A nanobody against N-(5'-phosphoribosyl)anthranilate isomerase

The starting design was a nanobody lying across a helix and a neighbouring strand of its target, a Roseobacteraceae N-(5'-phosphoribosyl)anthranilate isomerase, or possibly one domain of it. All structures and binding outcomes here were computed, and none came from an assay.

Target: MEHKTDFHEARSRGHAWQARFFAAMASRRCKVLRCAKQDAERELGYEALHAAVKARRFHLVECGDQYVIICDSNQVRVHH

Starting nanobody: QVQLQESGGGSVQAGGSLKLSCAASGRISSDISMGWFRQAPGQDREFVATIFSVGITYYADSVKGRFTISRDNAKNTGYLQMNSLKPEDTAVYYCAAEELYYADLNGPPDYWGQGTQVTVSS

Predicted structure:
């Protein structure tokens, strides 16, 4: 039996969530990070999240119940 | 695609030590995180520790000071040194990894090993 299929629910709280968040933001190859607003606010807090994104000169975007971070300091243009 | 294989599990008396290994193979990008989770019978899977390629580490409070995570990038292998083991550390330990190109924190890590049993007797 594959362990992958048995572990859809992981206890990603505190250190686990923050470790994944900061690992992605530190990665030279990360292009986009996506997370639920509720998770980010519970595990890090909006102020700390915003400060971390701003310090890297990345872009923080809200879409529905998600935060989306564009891991690039270049200008963002929105096309409709 | 990445395959993970744990080794080093076993039985030990309280106060003892074990060192777990997680060998990664397949298409390995240079920028993956490697971590350990554990699950005791009847309990939810619990985060233990993680390390990413530049050597930064995180630990769960319950293991801090007793466990040390490390990695050897040349061998694509992660390690968990477990010291001062207690009966409550008894669990199946899983290695996990995540490629960081597109990070989606709504779900679990991308890759998992099959698990290795650690049993700590009093």
């Amino acid at each position: 039996m594959e362990h992958k299929t048995d572990f859809h629910e992981a206890r990603s709280r505190g250190h686990a969530w923050q470790a994944r968040f900061f690992a992605a933001m530190a990665s030279r190859r990360c292009k986009v990070l996506r997370c639920a607003k509720q998770d980010a606010e519970r595990e890090l807090g909006y102020e700390a999240l915003h400060a971390a994104v701003k310090a890297r000169r990345f872009h923080l975007v809200e879409c529905g119940d998600q935060y989306v971070i564009i891991c690039d300091s270049n200008q963002v243009r929105v096309h409709h | 695609q990445v395959q993970l294989q744990e080794s080093g599990g076993g039985s030990v008396q309280a106060g003892g030590s074990l060192k777990l290994s997680c060998a990664a193979s397949g298409r390995i990008s240079s920028d993956i995180s490697m971590g350990w989770f554990r699950q005791a019978p009847g309990q939810d899977r619990e985060f233990v520790a993680t390390i990413f390629s530049v050597g930064i580490t995180y630990y769960a409070d319950s293991v801090k000071g007793r466990f040390t995570i490390s990695r050897d990038n040349a061998k694509n292998t992660g390690y968990l040194q477990m010291n001062s083991l207690k009966p409550e550390d008894t669990a199946v330990y899983y290695c996990a990894a995540e490629e960081l190109y597109y990070a989606d924190l709504n779900g679990p890590p991308d890759y998992w090993g099959q698990g290795t049993q650690v049993t700590v007797s009093s």

Numbering is sequential along each chain, without an antibody scheme. CDR3 ran along the target's K31 to R34, pairing backbone to backbone, and set its L105 among the target's W17, R20, F21, L33 and C35. The binder's E98 formed a salt bridge with target R20. CDR2 rested on the helix from A19 to A26, CDR1 reached S27 and R29, and the framework covered the target's F7, H15 and A16.

1. The predicted effect of Y58->I on affinity was detrimental. This CDR2 tyrosine had rested on the target's A19, and the mutant could not be placed with confidence. A flat ring may cover that small helical side chain better than a branched isoleucine.

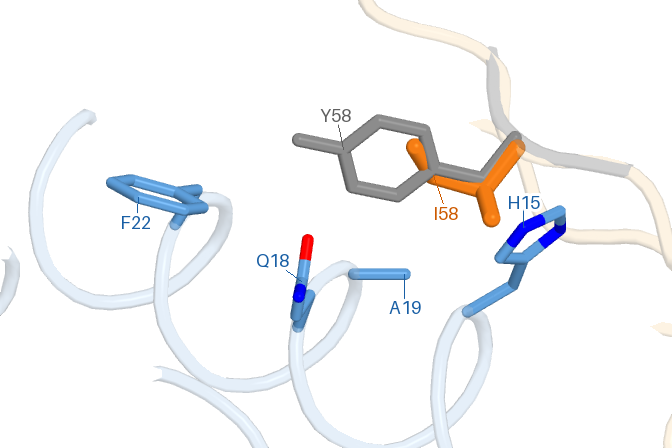
Y58->I laid onto the earlier pose near target H15, Q18, A19 and F22, with the old side chain gray, the new one orange and target residues blue. These views use one predicted model apiece and draw its polar contacts as dashes; the discussion ignores those that don't recur across predictions.

2. After D104->L in CDR3, the modelled interface was plausibly less stable. The aspartate had hydrogen-bonded to target R20 through its backbone, which leucine could in principle also do, yet no reliable pose emerged. The acidic side chain may have mattered on this arginine-rich surface.

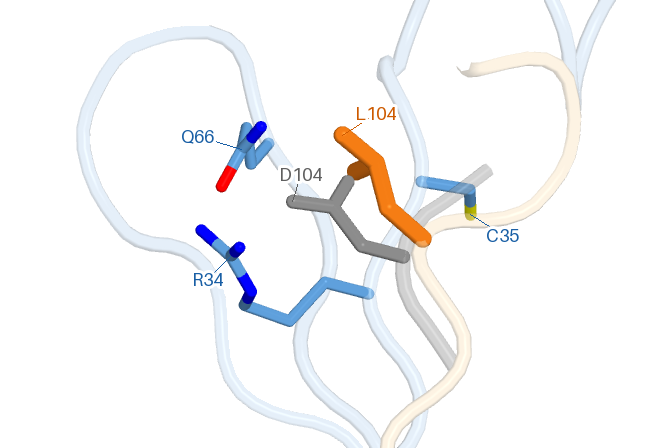
D104->L with target R34, C35 and Q66.

3. The predicted affinity conferred by L100->D and N106->D trailed that of the running best, and the pose was uncertain. In CDR3, L100 had lain against the target's A23, A24 and S27, while N106 hydrogen-bonded to Q66. Burying a carboxylate against alanines is costly, and aspartate lacks asparagine's donor group, so either substitution could have been responsible.

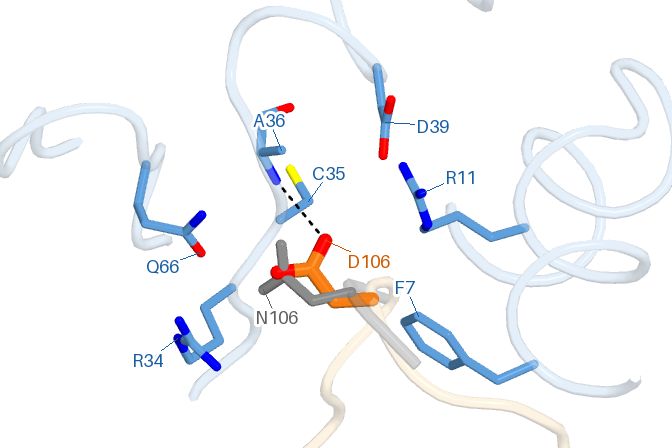
N106->D with target residues including C35, A36, D39 and Q66.

4. Together, S29->P, P108->Q and Y111->E were a predicted setback. S29 in CDR1 had only grazed target R29, P108 in CDR3 had brushed F7, H8 and R20, and Y111 had no lasting contact. Such slight contacts did not explain why the pose became unreliable, though adding or removing a proline can reshape a loop.

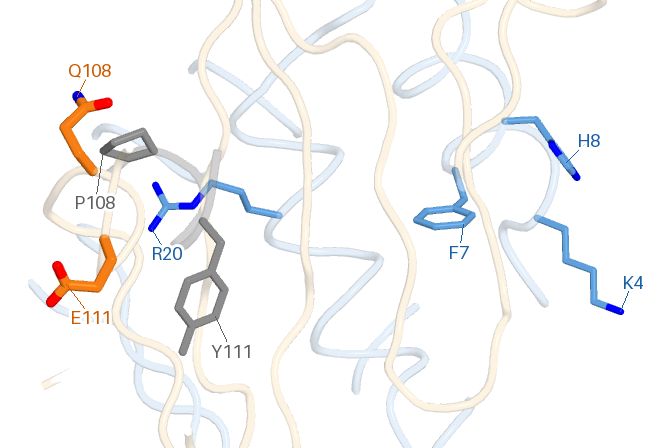
P108->Q and Y111->E with target K4, F7, H8 and R20.

5. With D104->P, the prediction was much poorer binding, with no trustworthy pose to replace the backbone hydrogen bond to target R20. Like leucine, proline removed the charge. It also lacks an amide hydrogen and restricts the backbone, which may explain the larger penalty beside the strand pairing.

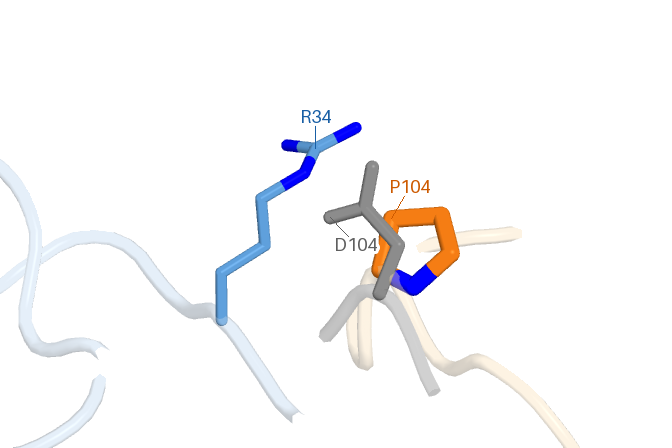
D104->P with target R34.

6. The computed effect of Y101->Q on affinity was beneficial, and this mutant became the running best. Glutamine kept the tyrosine's packing against target R29 and K31 and its backbone bond to K31, and extended the pairing to V32. A slimmer, flexible side chain may have let CDR3 settle closer to the strand.

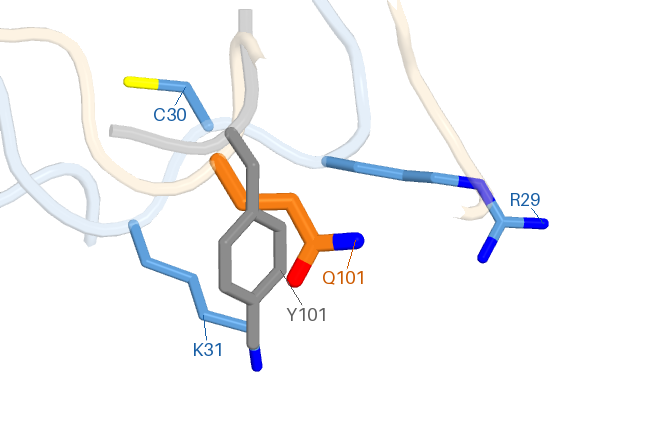
Y101->Q with target R29, C30 and K31.

7. After L105->Y, N106->W and P109->E, the modelled interface was plausibly far less stable, and the binder had no dependable placement. L105 had filled the target's largely hydrophobic pocket, N106 had hydrogen-bonded to Q66 and the A36 backbone, and P109 had leaned on R20. Adjacent large rings may have crowded the site, although the substitutions could not be separated.

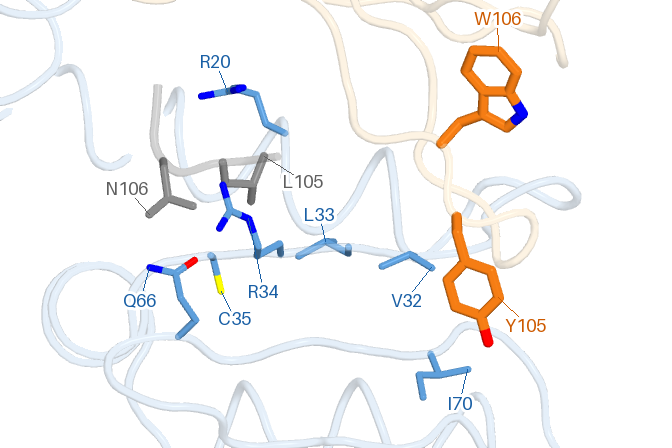
L105->Y and N106->W laid onto the earlier pose, with target residues including R20, L33, C35 and Q66.

8. The predicted affinity conferred by S30->G, Y102->V and L105->F fell far short of the running best. S30 in CDR1 had hydrogen-bonded to target R29, and Y102 in CDR3 had covered K31 and V32. The mutant's pose was unresolved. An aromatic at 105 was again a suspect, but the smaller side chains at 30 and 102 could also have cost contacts.

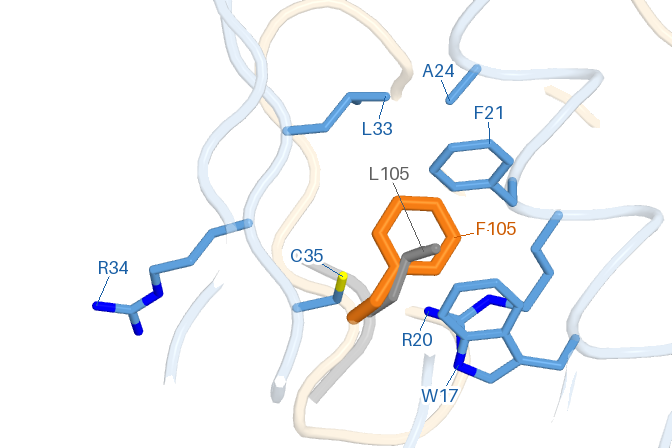
L105->F with target residues including W17, R20, F21, L33 and C35.

9. The pair Q101->E and A103->V was a large predicted improvement, and both were carried forward. E101 gave up packing on target R29 but formed a salt bridge with K31. V103 kept alanine's contact with L33 and also reached A24 on the helix. Both preserved their backbone bonds to the strand. Complementary charge and better filling by a strand-favoring valine each made sense, though neither was tested alone.

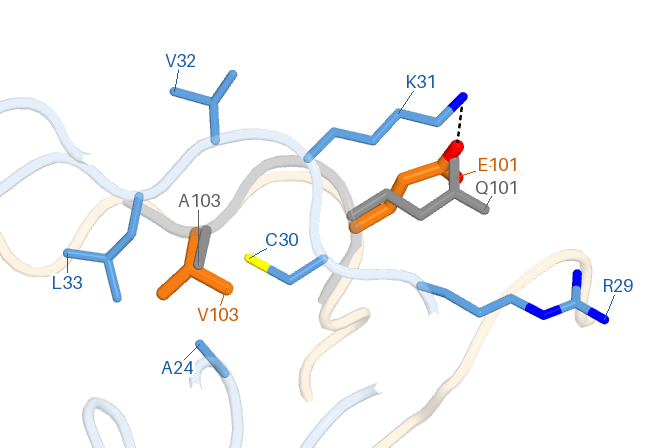
Q101->E and A103->V with target residues including A24, K31, V32 and L33.

10. With Y58->F and Y102->F, predicted binding was essentially unaffected, and neither was kept. F58 stayed on target A19 while trading Q18 for F22, and F102 still covered K31 and V32. The binder's D61 gained contact with target H15, while its F52 lost F22. The rings appeared to matter more than their hydroxyls.

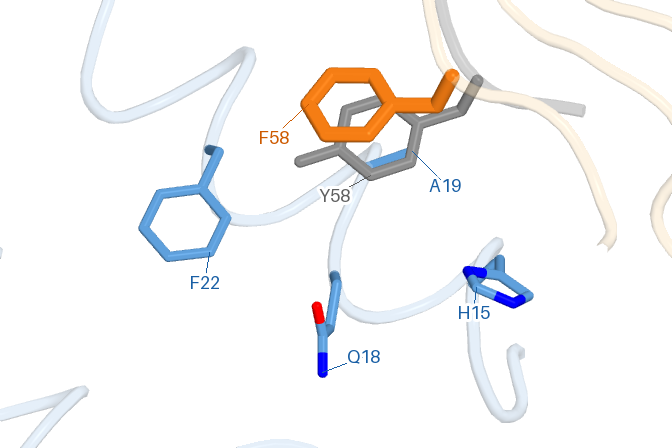
Y58->F with target H15, Q18, A19 and F22.

11. The predicted effect of L100->I and P109->V on affinity was strongly detrimental. V109 still touched target R20, but I100 left leucine's place on A23 and S27 for R29, and the pose shifted. The binder's D31 exchanged a hydrogen bond to target S27 for a salt bridge with R29, while its F47 and F52 lost target H15 and F22 respectively. Branching near the backbone at 100, or loss of the proline's rigidity, may have unseated the loop.

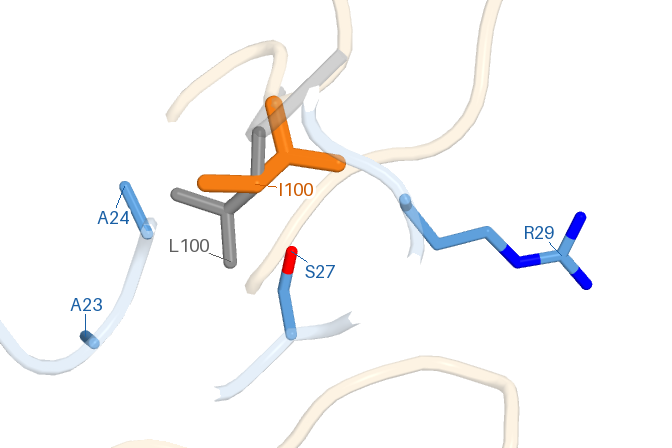
L100->I with target A23, A24, S27 and R29.

12. After V54->T, I56->G and E98->D, the modelled interface was plausibly more stable, and this became the running best. In CDR2, position 54 still only skimmed target A26 and 56 made no persistent contact. In CDR3, D98 kept the salt bridge to target R20, whose backbone hydrogen bond partner changed from the binder's D104 to P108, and N106 gained packing on target C35. The shorter acid may have repositioned the arginine, but the CDR2 substitutions could have contributed.

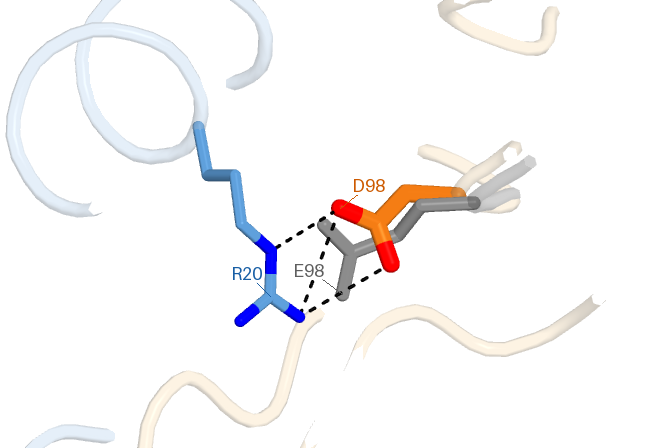
E98->D with target R20.

13. The predicted affinity conferred by F52->G and D104->G lay far below that of the running best, with no credible pose. F52 in CDR2 had covered the target's F22, A23 and A26, and D104 by now formed a salt bridge with R34. The glycines removed both side chains and added flexibility, any of which could have hurt.

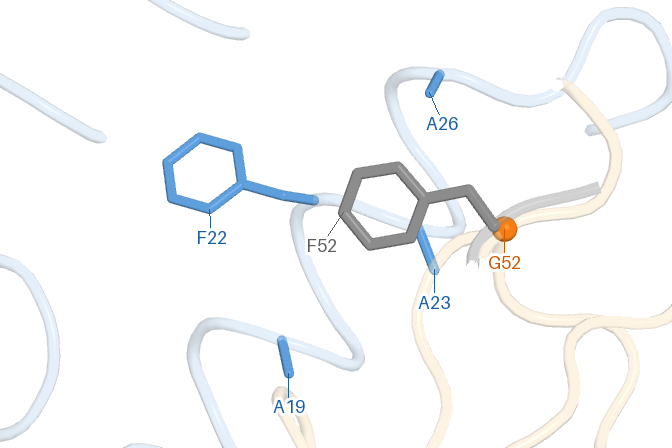
F52->G laid onto the earlier pose, with target A19, F22, A23 and A26.

14. S33->T in CDR1 was a predicted setback. Both residues made only glancing contact with target A23, so the extra methyl may have acted by nudging its neighbours. The binder's F52 moved from target A26 to A19, F47 lost A19, and Y58 lost a hydrogen bond to Q18. A new salt bridge from E101 to target R29 apparently did not compensate.

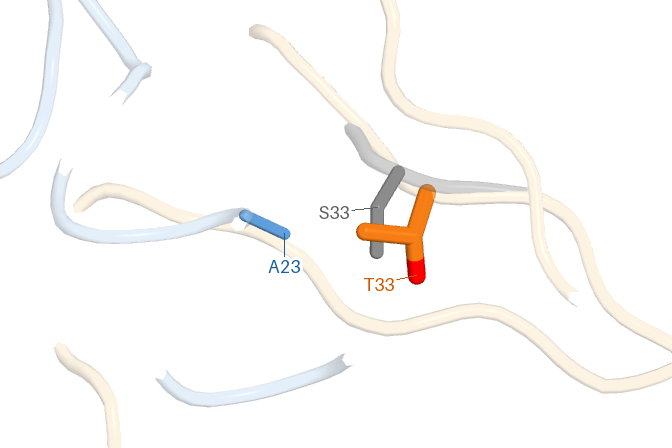
S33->T with target A23.

15. With T50->A in CDR2, predicted binding was about unchanged, and the threonine stayed. Either residue hardly reached target A19. The binder's F52 picked up contact with that alanine, without evident benefit.

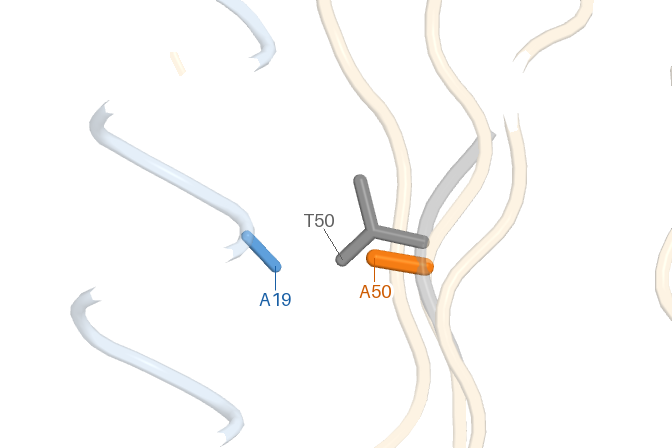
T50->A with target A19.

16. The computed effect of D104->R, L105->W and G107->S on affinity was severely detrimental, and the pose could not be trusted. Arginine replaced the acid paired with target R34, inviting repulsion, and tryptophan was probably too large for leucine's pocket. G107 had hydrogen-bonded to target R20 through its backbone, perhaps in a conformation less suited to serine. No single cause could be isolated.

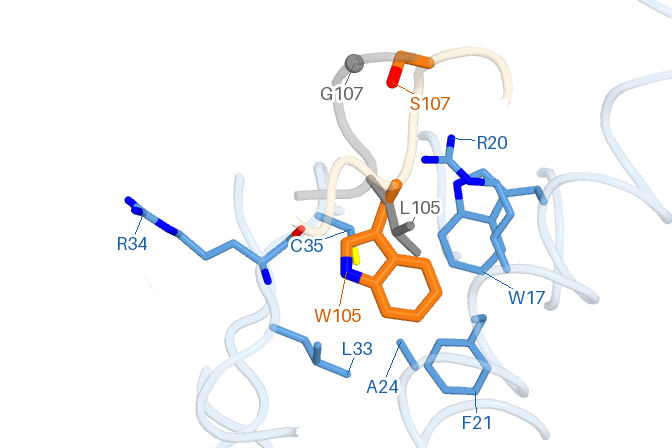
L105->W and G107->S with target residues including W17, R20, F21 and L33.

17. After P108->N in CDR3, the modelled interface was plausibly as stable as before, and the proline was retained. Asparagine kept the backbone bond to target R20 but lost the packing on F7. An unfavorable approach of the framework's D44 to target E9 also disappeared, possibly offsetting that loss.

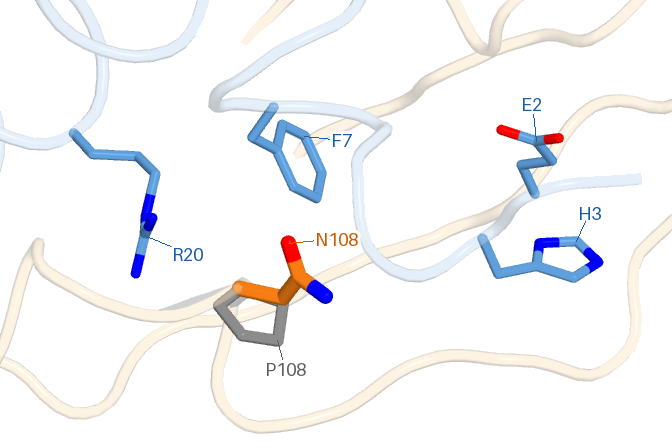
P108->N with target E2, H3, F7 and R20.

The best design overall was mutant 12, which differed from the start by V54->T, I56->G, E98->D, Y101->E and A103->V. It had a confidently modelled interface and was predicted to bind far better than the starting nanobody.

Final nanobody: QVQLQESGGGSVQAGGSLKLSCAASGRISSDISMGWFRQAPGQDREFVATIFSTGGTYYADSVKGRFTISRDNAKNTGYLQMNSLKPEDTAVYYCAADELEYVDLNGPPDYWGQGTQVTVSS

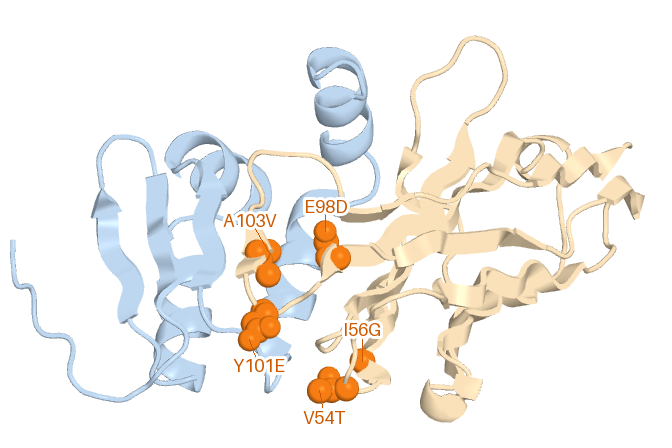
The final complex, with the target pale blue, the binder pale orange and side chains that differ from the start shown as orange spheres.

For this target, the predictions favored a CDR3 that paired its backbone with the strand from K31 to R34 and met the basic side chains with acids: binder D98 for R20, E101 for K31 and D104 for R34. They favored moderately sized aliphatic residues in the hydrophobic sites, with binder L100 on the helix, V103 between target A24 and L33, and L105 in the pocket by target W17 and F21. Around this core, the best model had aromatic rings at binder positions 52, 58 and 102, and N106 bonding to target A36 and Q66. Positions 50 and 108 each tolerated a substitution.

The predictions argued against replacing the aspartate at 104, putting isoleucine at 58 or enlarging S33 to threonine. Aromatics at 105 and replacements for L100 also fared badly, though always in company with other substitutions, so those warnings were less certain.